How can a binder grip a surface made mostly of loops, where aromatic rings lie among acidic and small polar side chains? Rings generally favor shelter from water, while polar groups need new partners once that water is displaced. This is the problem posed by a site on the DUF7574 domain-containing protein from Wilnyevirus.

Target sequence, possibly one domain of the protein: MSWNAPDPYYNPEAFGLELVGSIDWDYEDYSFNLTAVWKAKRGEYYIGDDSGCSCPSPFEEVTKLEELDGPHNKRALESALRYRIKQNAGTGEGYYGGRPQAELEKDVRELLAKLT

Starting nanobody (VHH): QVQLQESGGGLVQAGGSLRLSCTASGRTDDIHYMGWFRQAPGKDREFVAAIRLYGGKTDNAGSVKGRFTISRDNAKNTVYLQMNSLKPEDTAVYYCAAEVRSYKDGPEQTTYWGQGTQVTVSS

A model of the two together, with the target as the first chain:
């Protein structure tokens, strides 16, 4: 039984996908800045980015597989995630410091560990 | 943690109208969707209509488009299903549903169901 408007984050099966995991680059109380990673049945990976305030659900505007970034092999996926570390890493200090690179590297390492 | 109470069902002649209500109580802060499903005897439960609480976007199953309208009273945590031009094929138990979503530790969702209200459309 499904609501008539699936999205890949909550309903990956409707897109032929399995969710591997996601990373919130900012981890703020009232917003999200997510990268999510999915695996397709054939073993390739897809990546999506979404950000917003806490009221909308992540990825709710994605209605087709083609709106995600893919297909990718494991090496391309790792490169794409490491690029996002560089784009999102902050100092970890003060109100506007963001998350330090070491924390983001840990999150990426943990997500990549799930690709077995 | 979310309770749903339906009302408004009954017996009506074909071509008639009914208005269903569903009130949510309990921990309602994180409800993403509210809506209606129905189940006719011997058939699977099927989607009827939904309203997204943020932004108020609505969606209807193709079989009820143009005849059923979902709406919401934000002050009362209540959704309504206005059913017009009813057909014998609309006879079913109508269930209110609410989906709670979260994303902080990955996507999590839970659907809560009401007990159902009978709608019978006679020819």
């Amino acid at each position: 039984m499904s609501w008539n408007a699936p999205d890949p984050y909550y309903n990956p099966e409707a897109f032929g996908l399995e969710l591997v995991g996601s990373i919130d680059w900012d981890y703020e109380d009232y917003s999200f800045n997510l990268t999510a990673v999915w695996k397709a049945k054939r073993g390739e990976y897809y990546i999506g980015d979404d950000s917003g305030c806490s009221c909308p659900s992540p990825f709710e505007e994605v209605t087709k597989l083609e709106e995600l970034d893919g297909p990718h092999n494991k090496r391309a996926l790792e490169s794409a995630l490491r690029y996002r570390i560089k784009q999102n890493a902050g100092t970890g200090e003060g109100y506007y410091g963001g998350r330090p690179q070491a924390e983001l590297e840990k999150d990426v390492r943990e997500l990549l560990a799930k690709l077995t | 943690q979310v309770q749903l109470q339906e009302s408004g069902g009954g017996l009506v002649q074909a071509g008639g109208s009914l208005r269903l209500s569903c009130t949510a109580s309990g921990r309602t802060d994180d409800i993403h969707y509210m809506g209606w499903f129905r189940q006719a005897p011997g058939k699977d439960r099927e989607f009827v209509a939904a309203i997204r609480l943020y932004g108020g976007k609505t969606d209807n199953a193709g079989s009820v488009k143009g005849r059923f309208t979902i709406s919401r009273d934000n002050a009362k945590n209540t959704v309504y299903l206005q059913m017009n031009s009813l057909k014998p094929e609309d006879t079913a138990v109508y269930y209110c549903a609410a989906e709670v979503r979260s994303y902080k530790d990955g996507p999590e969702q839970t659907t809560y169901w009401g007990q159902g209200t009978q709608v019978t459309v006679s020819s």

Every structure and binding effect here is computed, not measured. Residues are numbered sequentially along each chain, not by an antibody scheme.

## Variant 1

What do Y54K in CDR2 and G106D in CDR3 do to the starting design?

Prediction: The variant ranks far lower, with no reliable binding pose. Originally, binder Tyr54 rests on target Cys55 and Pro56, while binder Gly106 grazes target Tyr9 and Ser22. Losing the ring or adding a charged side chain in glycine's place could each be responsible.

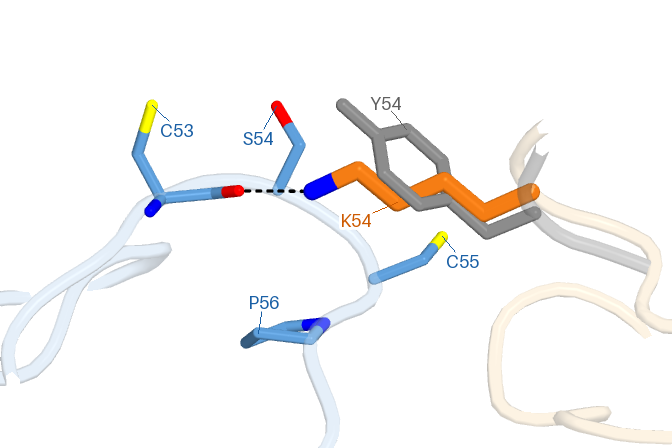
Y54K, with the old side chain gray, the new one orange, and target Cys53, Ser54, Cys55 and Pro56 blue. Here and below, any dashes link polar atoms that lie close in one sampled model; the text counts only contacts that most of the models share.

## Variant 2

How does Y33I in CDR1 fare with G106V?

Prediction: The pair is predicted to be highly damaging. Binder Tyr33 originally lies against target Trp3, but the variant cannot be placed with confidence. Both replacements of Gly106 accompany large losses, suggesting a need for its small size or flexibility, though neither is tested alone.

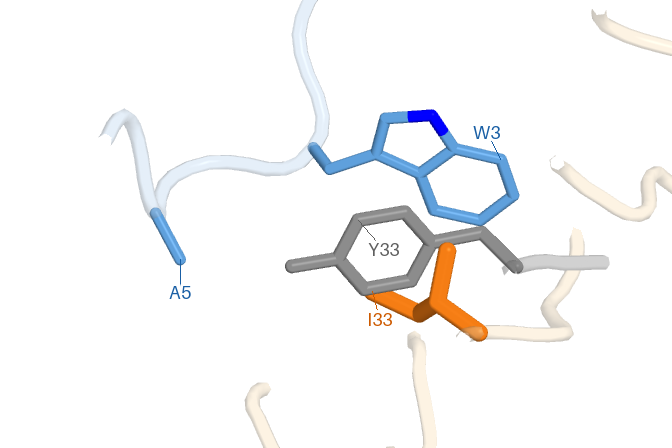
Y33I beside target Trp3 and Ala5.

## Variant 3

What follows from Y33R in CDR1 and R52F in CDR2?

Prediction: Predicted affinity increases, and both replacements carry forward as the best design so far. Binder Arg33 keeps the contact with target Trp3 and adds a hydrogen bond to the target's Asn4 backbone, plausibly because arginine combines a long stem with a polar tip. Binder Thr111 also gains packing and a hydrogen bond with Trp3.

In exchange, the binder loses Arg52's salt bridge to target Glu60 and His32's hydrogen bond to target Ser57, and its new Phe52 only brushes target Ala5. The credit belongs to the pair.

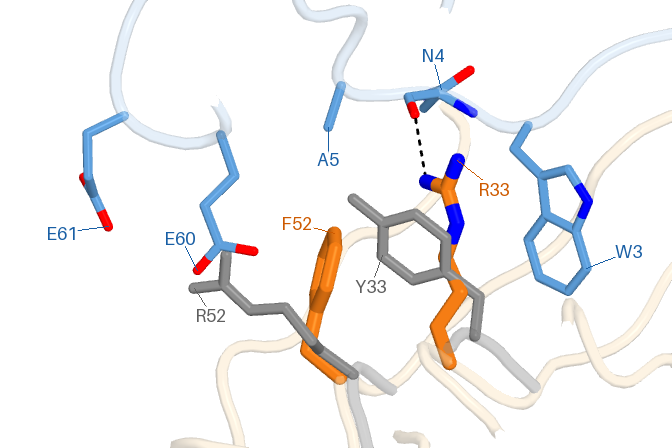
Y33R and R52F with target Trp3, Asn4, Ala5 and Glu60.

## Variant 4

What happens with E99W and R101K in CDR3?

Prediction: This variant ranks far lower and has no dependable pose. Beforehand, binder Glu99 touches target Trp3, while binder Arg101 forms a salt bridge with target Asp7 and contacts target Tyr10 and Ser57. Lysine keeps the charge but lacks arginine's flat, branched tip, and tryptophan may crowd Trp3.

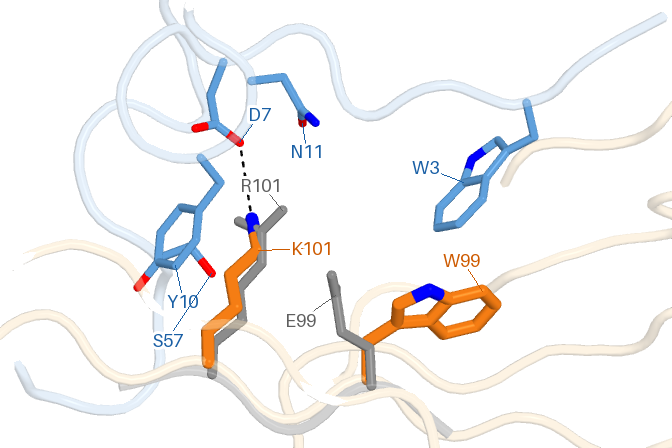
E99W and R101K with target Trp3, Asp7, Tyr10 and Ser57.

## Variant 5

What is the effect of H32W in CDR1 with T111I in CDR3?

Prediction: The combination is predicted to be neutral and is not kept. Binder Trp32 lies against target Ser57 and Glu60, which histidine hardly reaches. Binder Ile111 still touches target Trp3 but cannot hydrogen-bond to it, and binder Glu99 takes up that role. These gains and losses may cancel.

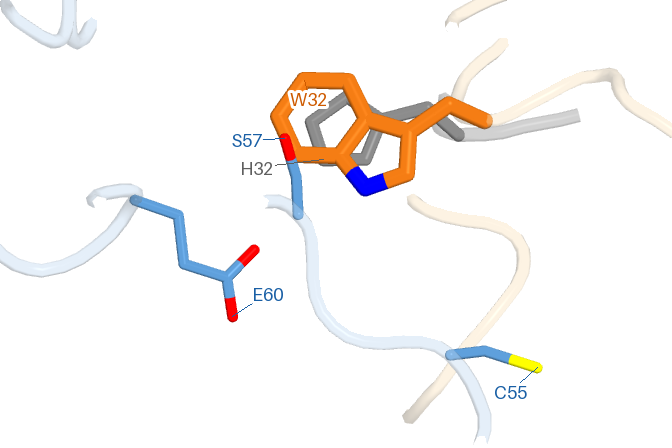
H32W near target Cys55, Ser57 and Glu60.

## Variant 6

What if T111I comes with E108F, also in CDR3?

Prediction: Predicted affinity decreases. Binder Ile111 again gives up the hydrogen bond to target Trp3, this time without Glu99 stepping in. Binder Phe108, like the glutamate, only skims target Tyr10. The missing bond or an exposed hydrophobic ring could explain the decline.

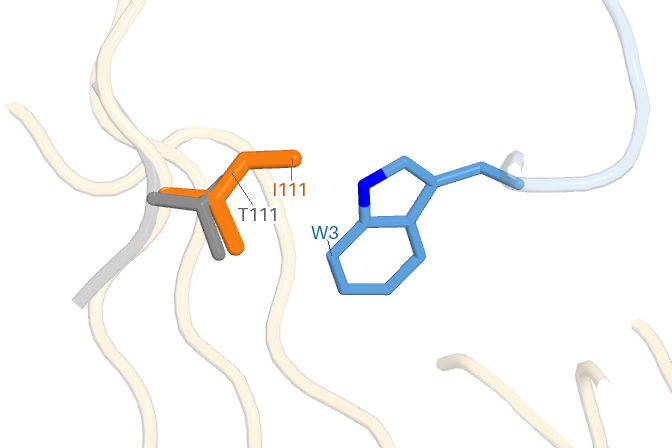
T111I beside target Trp3.

## Variant 7

How do H32Y and M34L in CDR1 affect the design?

Prediction: They are predicted to be beneficial and join Y33R and R52F in the best design so far. Where histidine makes only marginal contact, binder Tyr32 rests on target Ser57 and hydrogen-bonds to target Glu60. Binder residue 34 stays at the fringe of target Trp3. A hydroxyl reaching a carboxylate is the likelier explanation, although the replacements come together.

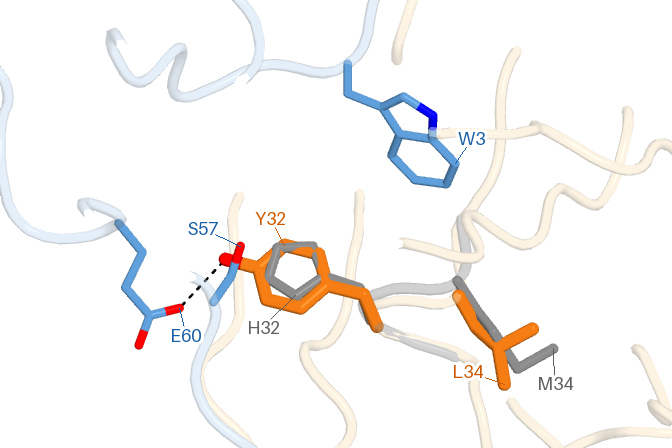
H32Y and M34L with target Trp3, Ser57 and Glu60.

## Variant 8

What comes of R33Y in CDR1 with E99G in CDR3?

Prediction: The pair is predicted to be strongly deleterious, leaving the pose uncertain. Binder Arg33 and Glu99 both flank target Trp3 beforehand, and the arginine also bonds to the backbone of target Asn4. Changing both may dismantle part of the tryptophan's enclosure.

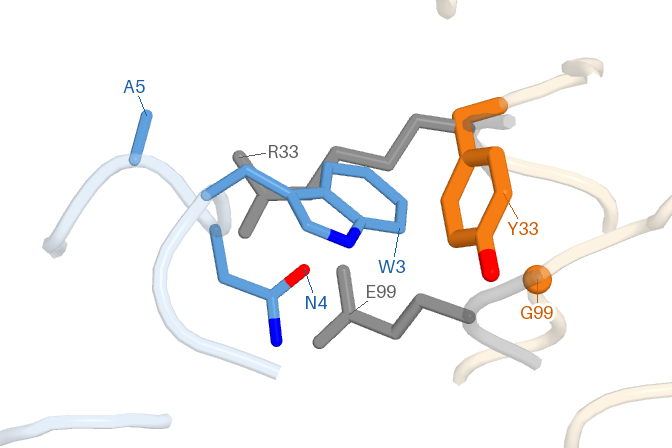
R33Y and E99G with target Trp3, Asn4 and Ala5.

## Variant 9

Where do L34I in CDR1 and S102T in CDR3 leave the design?

Prediction: It ranks about the same, and neither replacement is kept. Binder residue 34 still scarcely meets target Trp3. Binder residue 102 hydrogen-bonds to target Tyr10 through its own backbone, which threonine supplies just as serine does.

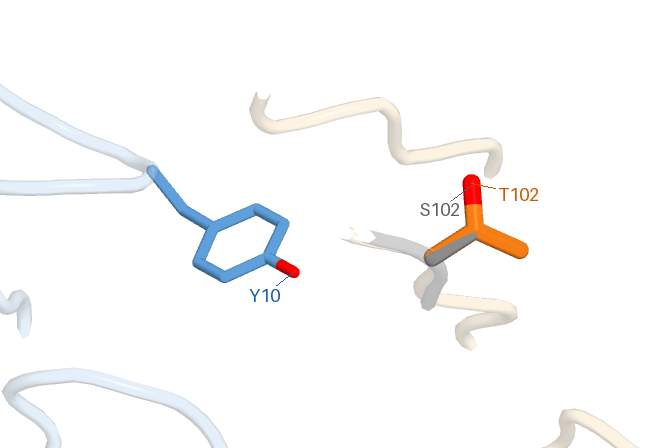
S102T beside target Tyr10.

## Variant 10

What about L34M in CDR1 with T111D in CDR3?

Prediction: These are predicted to be tolerated, with no gain, and are not carried forward. Binder Met34 remains peripheral. Binder Asp111 loses threonine's packing against target Trp3 but preserves the hydrogen bond, hinting that a polar partner for the ring matters more here than nonpolar contact.

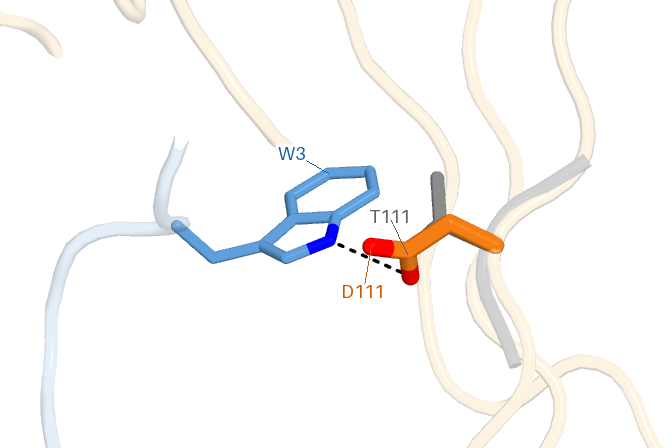
T111D beside target Trp3.

## Variant 11

How does the design respond to G35E in CDR1 and Q109N in CDR3?

Prediction: It ranks far lower, and no trustworthy pose emerges. Binder Gly35 sits at the edge of target Trp3, where glutamate may force bulk and charge into a tight space. Binder Gln109 lies against target Tyr10, which the shorter asparagine might not reach.

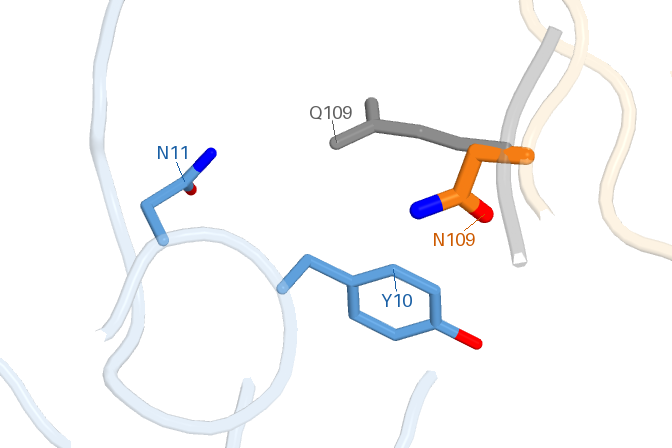
Q109N overlaid on the earlier design's pose, with target Tyr10 and Asn11.

## Variant 12

What happens when R33Y and L34M restore two starting residues in CDR1?

Prediction: Predicted affinity decreases sharply. Binder Tyr33 still contacts target Trp3 and hydrogen-bonds to target Asn4, but the binder's framework residues Phe37, Arg45 and Phe47 lose contact with target Ser2, Met1 and Asn4, respectively. Since the peripheral L34M is tolerated in variant 10, R33Y is the probable cause. In this background, arginine may help seat the target's N-terminus against the framework.

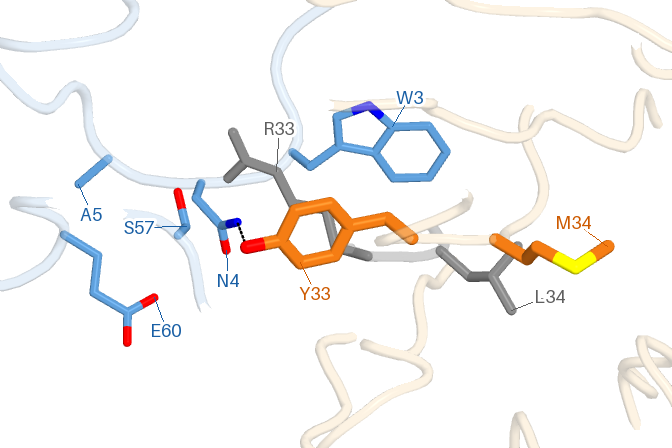
R33Y and L34M with target Trp3, Asn4, Ala5, Ser57 and Glu60.

## Variant 13

What do Y32F in CDR1 and Y103V in CDR3 change?

Prediction: The variant ranks lower. Without its hydroxyl, binder residue 32 stays against target Ser57 but loses the hydrogen bond to target Glu60. Binder Val103 still meets the target's Phe32 and Pro58, though valine offers less surface than tyrosine. Either change could contribute.

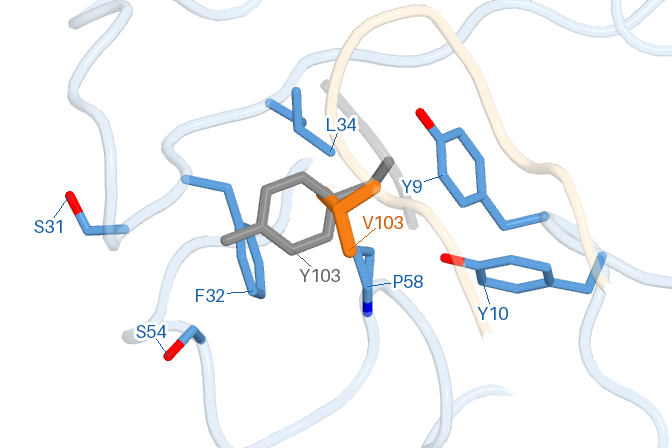
Y103V among target Tyr9, Tyr10, Phe32 and Pro58.

## Variant 14

How do R101I and Y103P in CDR3 fare?

Prediction: They are predicted to be severely damaging, and the binding geometry is unresolved. Isoleucine cannot reproduce binder Arg101's polar links to target Asp7 and Ser57. Proline removes the binder ring that lies on target Phe32 and Pro58, and may also distort the loop.

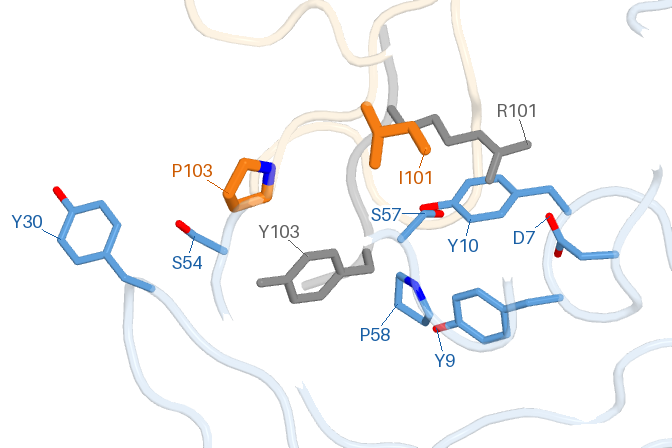
R101I and Y103P overlaid on the earlier design's pose, with target Asp7, Tyr10, Ser57 and Pro58.

## Variant 15

What results from Y32Q in CDR1 and Y54M in CDR2?

Prediction: Predicted affinity decreases. Binder Gln32 hydrogen-bonds to target Ser57 and Glu60 but lacks tyrosine's packing. Binder Met54 keeps contact with target Cys55 and loses target Pro56. Aromatic faces generally pair well with proline, so lost ring contacts may outweigh the extra hydrogen bond.

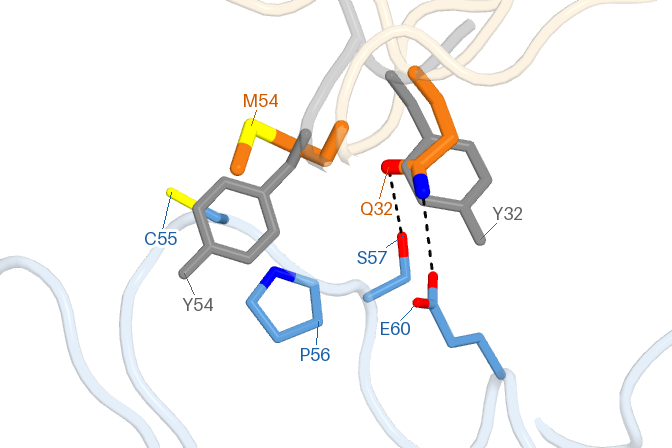
Y32Q and Y54M with target Cys55, Pro56, Ser57 and Glu60.

## Variant 16

What is the effect of Y103G and K104P in CDR3?

Prediction: The variant ranks far lower and cannot be reliably positioned. In the best design so far, binder Lys104 forms a salt bridge with target Asp24 and hydrogen-bonds to the backbone of target Glu28 and Ser31. Proline cannot supply these links, and glycine leaves no ring for target Phe32 and Pro58. The loop's shape may change too.

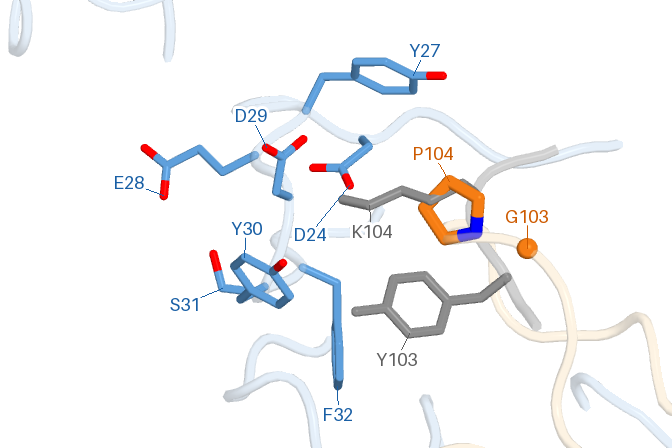
Y103G and K104P overlaid on the earlier design's pose, with target Asp24, Glu28, Ser31 and Phe32.

## Variant 17

What follows from R33E in CDR1 with A50P in CDR2?

Prediction: The pair is predicted to be strongly deleterious. Both binder positions lose their packing against target Trp3, although Glu33 hydrogen-bonds to target Asn4. The same framework contacts disappear as in variant 12, again suggesting an unseated N-terminus. Negative charge may suit this acidic target poorly, and proline may disturb the binder's backbone.

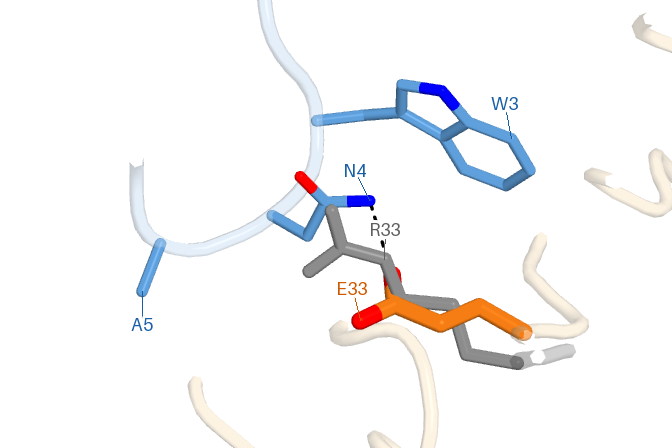
R33E beside target Trp3, Asn4 and Ala5.

## Variant 18

How does S102T combine with Y103W in CDR3?

Prediction: The result is predicted to be neutral and is not adopted. Binder Thr102 retains its backbone hydrogen bond to target Tyr10. Binder Trp103 keeps tyrosine's contacts with target Phe32 and Pro58 and also reaches target Ser54, so a larger ring seems to fit without clear benefit.

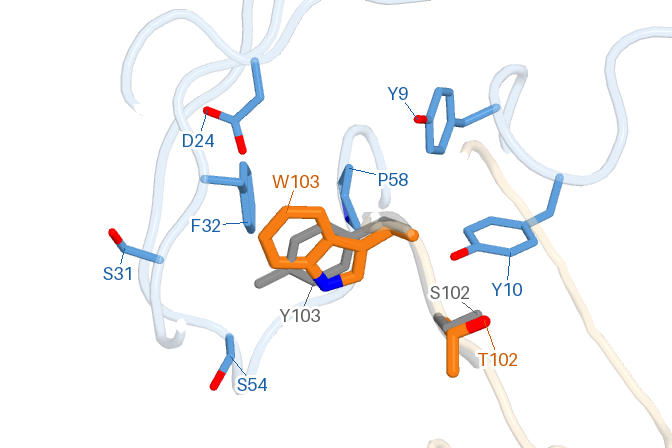
S102T and Y103W with target Tyr10, Phe32, Ser54 and Pro58.

## Variant 19

What do P107Y and E108I in CDR3 do?

Prediction: Predicted affinity decreases greatly. Binder Tyr107 meets target Tyr9, Tyr10 and Leu19 as proline does, and binder residue 108 still only grazes Tyr10, so the contacts do not explain the drop. Losing proline's rigidity or making position 108 hydrophobic are possible reasons.

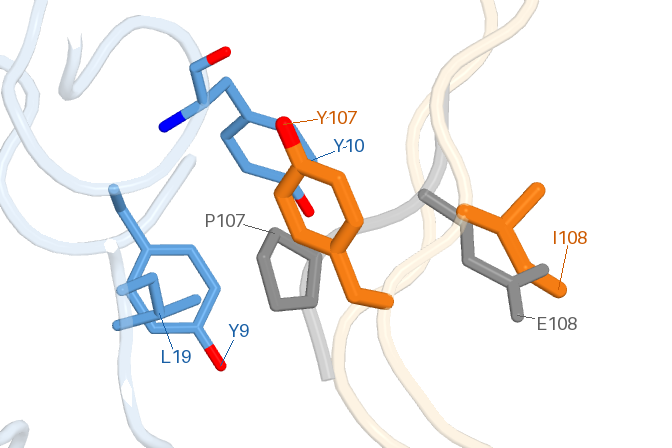
P107Y and E108I with target Tyr9, Tyr10 and Leu19.

## Which design ranks highest overall?

Variant 7, carrying H32Y, Y33R, M34L and R52F, is the overall best. It ranks far higher than the starting design, and its interface is predicted with confidence.

Final sequence: QVQLQESGGGLVQAGGSLRLSCTASGRTDDIYRLGWFRQAPGKDREFVAAIFLYGGKTDNAGSVKGRFTISRDNAKNTVYLQMNSLKPEDTAVYYCAAEVRSYKDGPEQTTYWGQGTQVTVSS

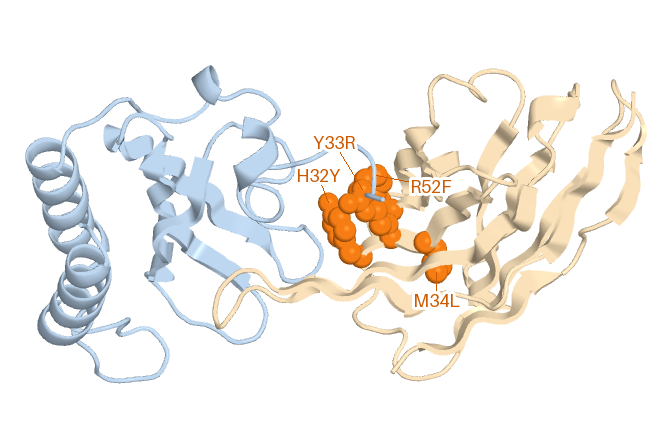
The final complex, with the target pale blue, the binder pale orange and side chains that differ from the start as orange spheres.

## What does this target want from a binder?

The predictions favor enclosing target Trp3 with binder Arg33, Phe37, Phe47, Ala50, Ala97 and Glu99, plus a hydrogen-bond partner such as threonine or aspartate at 111. Binder Arg45 and Trp113 cover target Met1 nearby. The framework residues and Ala97 are never varied, so their roles rest on modelled contacts alone.

Elsewhere, the favored design pairs binder Arg101 and Lys104 with target Asp7 and Asp24, and sets binder Pro107 and Gln109 against target Tyr10. Aromatic residues at binder positions 54 and 103 cover target prolines, while Tyr32 offers both a ring and a hydroxyl for target Ser57 and Glu60. Binder positions 34 and 102 accept conservative replacements.

The predictions argue against replacing the binder's Arg33 or Pro107, enlarging Gly35 or Gly106, stripping CDR3 of its charged or aromatic contacts, adding prolines at the interface, or making position 108 hydrophobic. Because every variant carries two replacements, each of these single-position preferences remains an inference.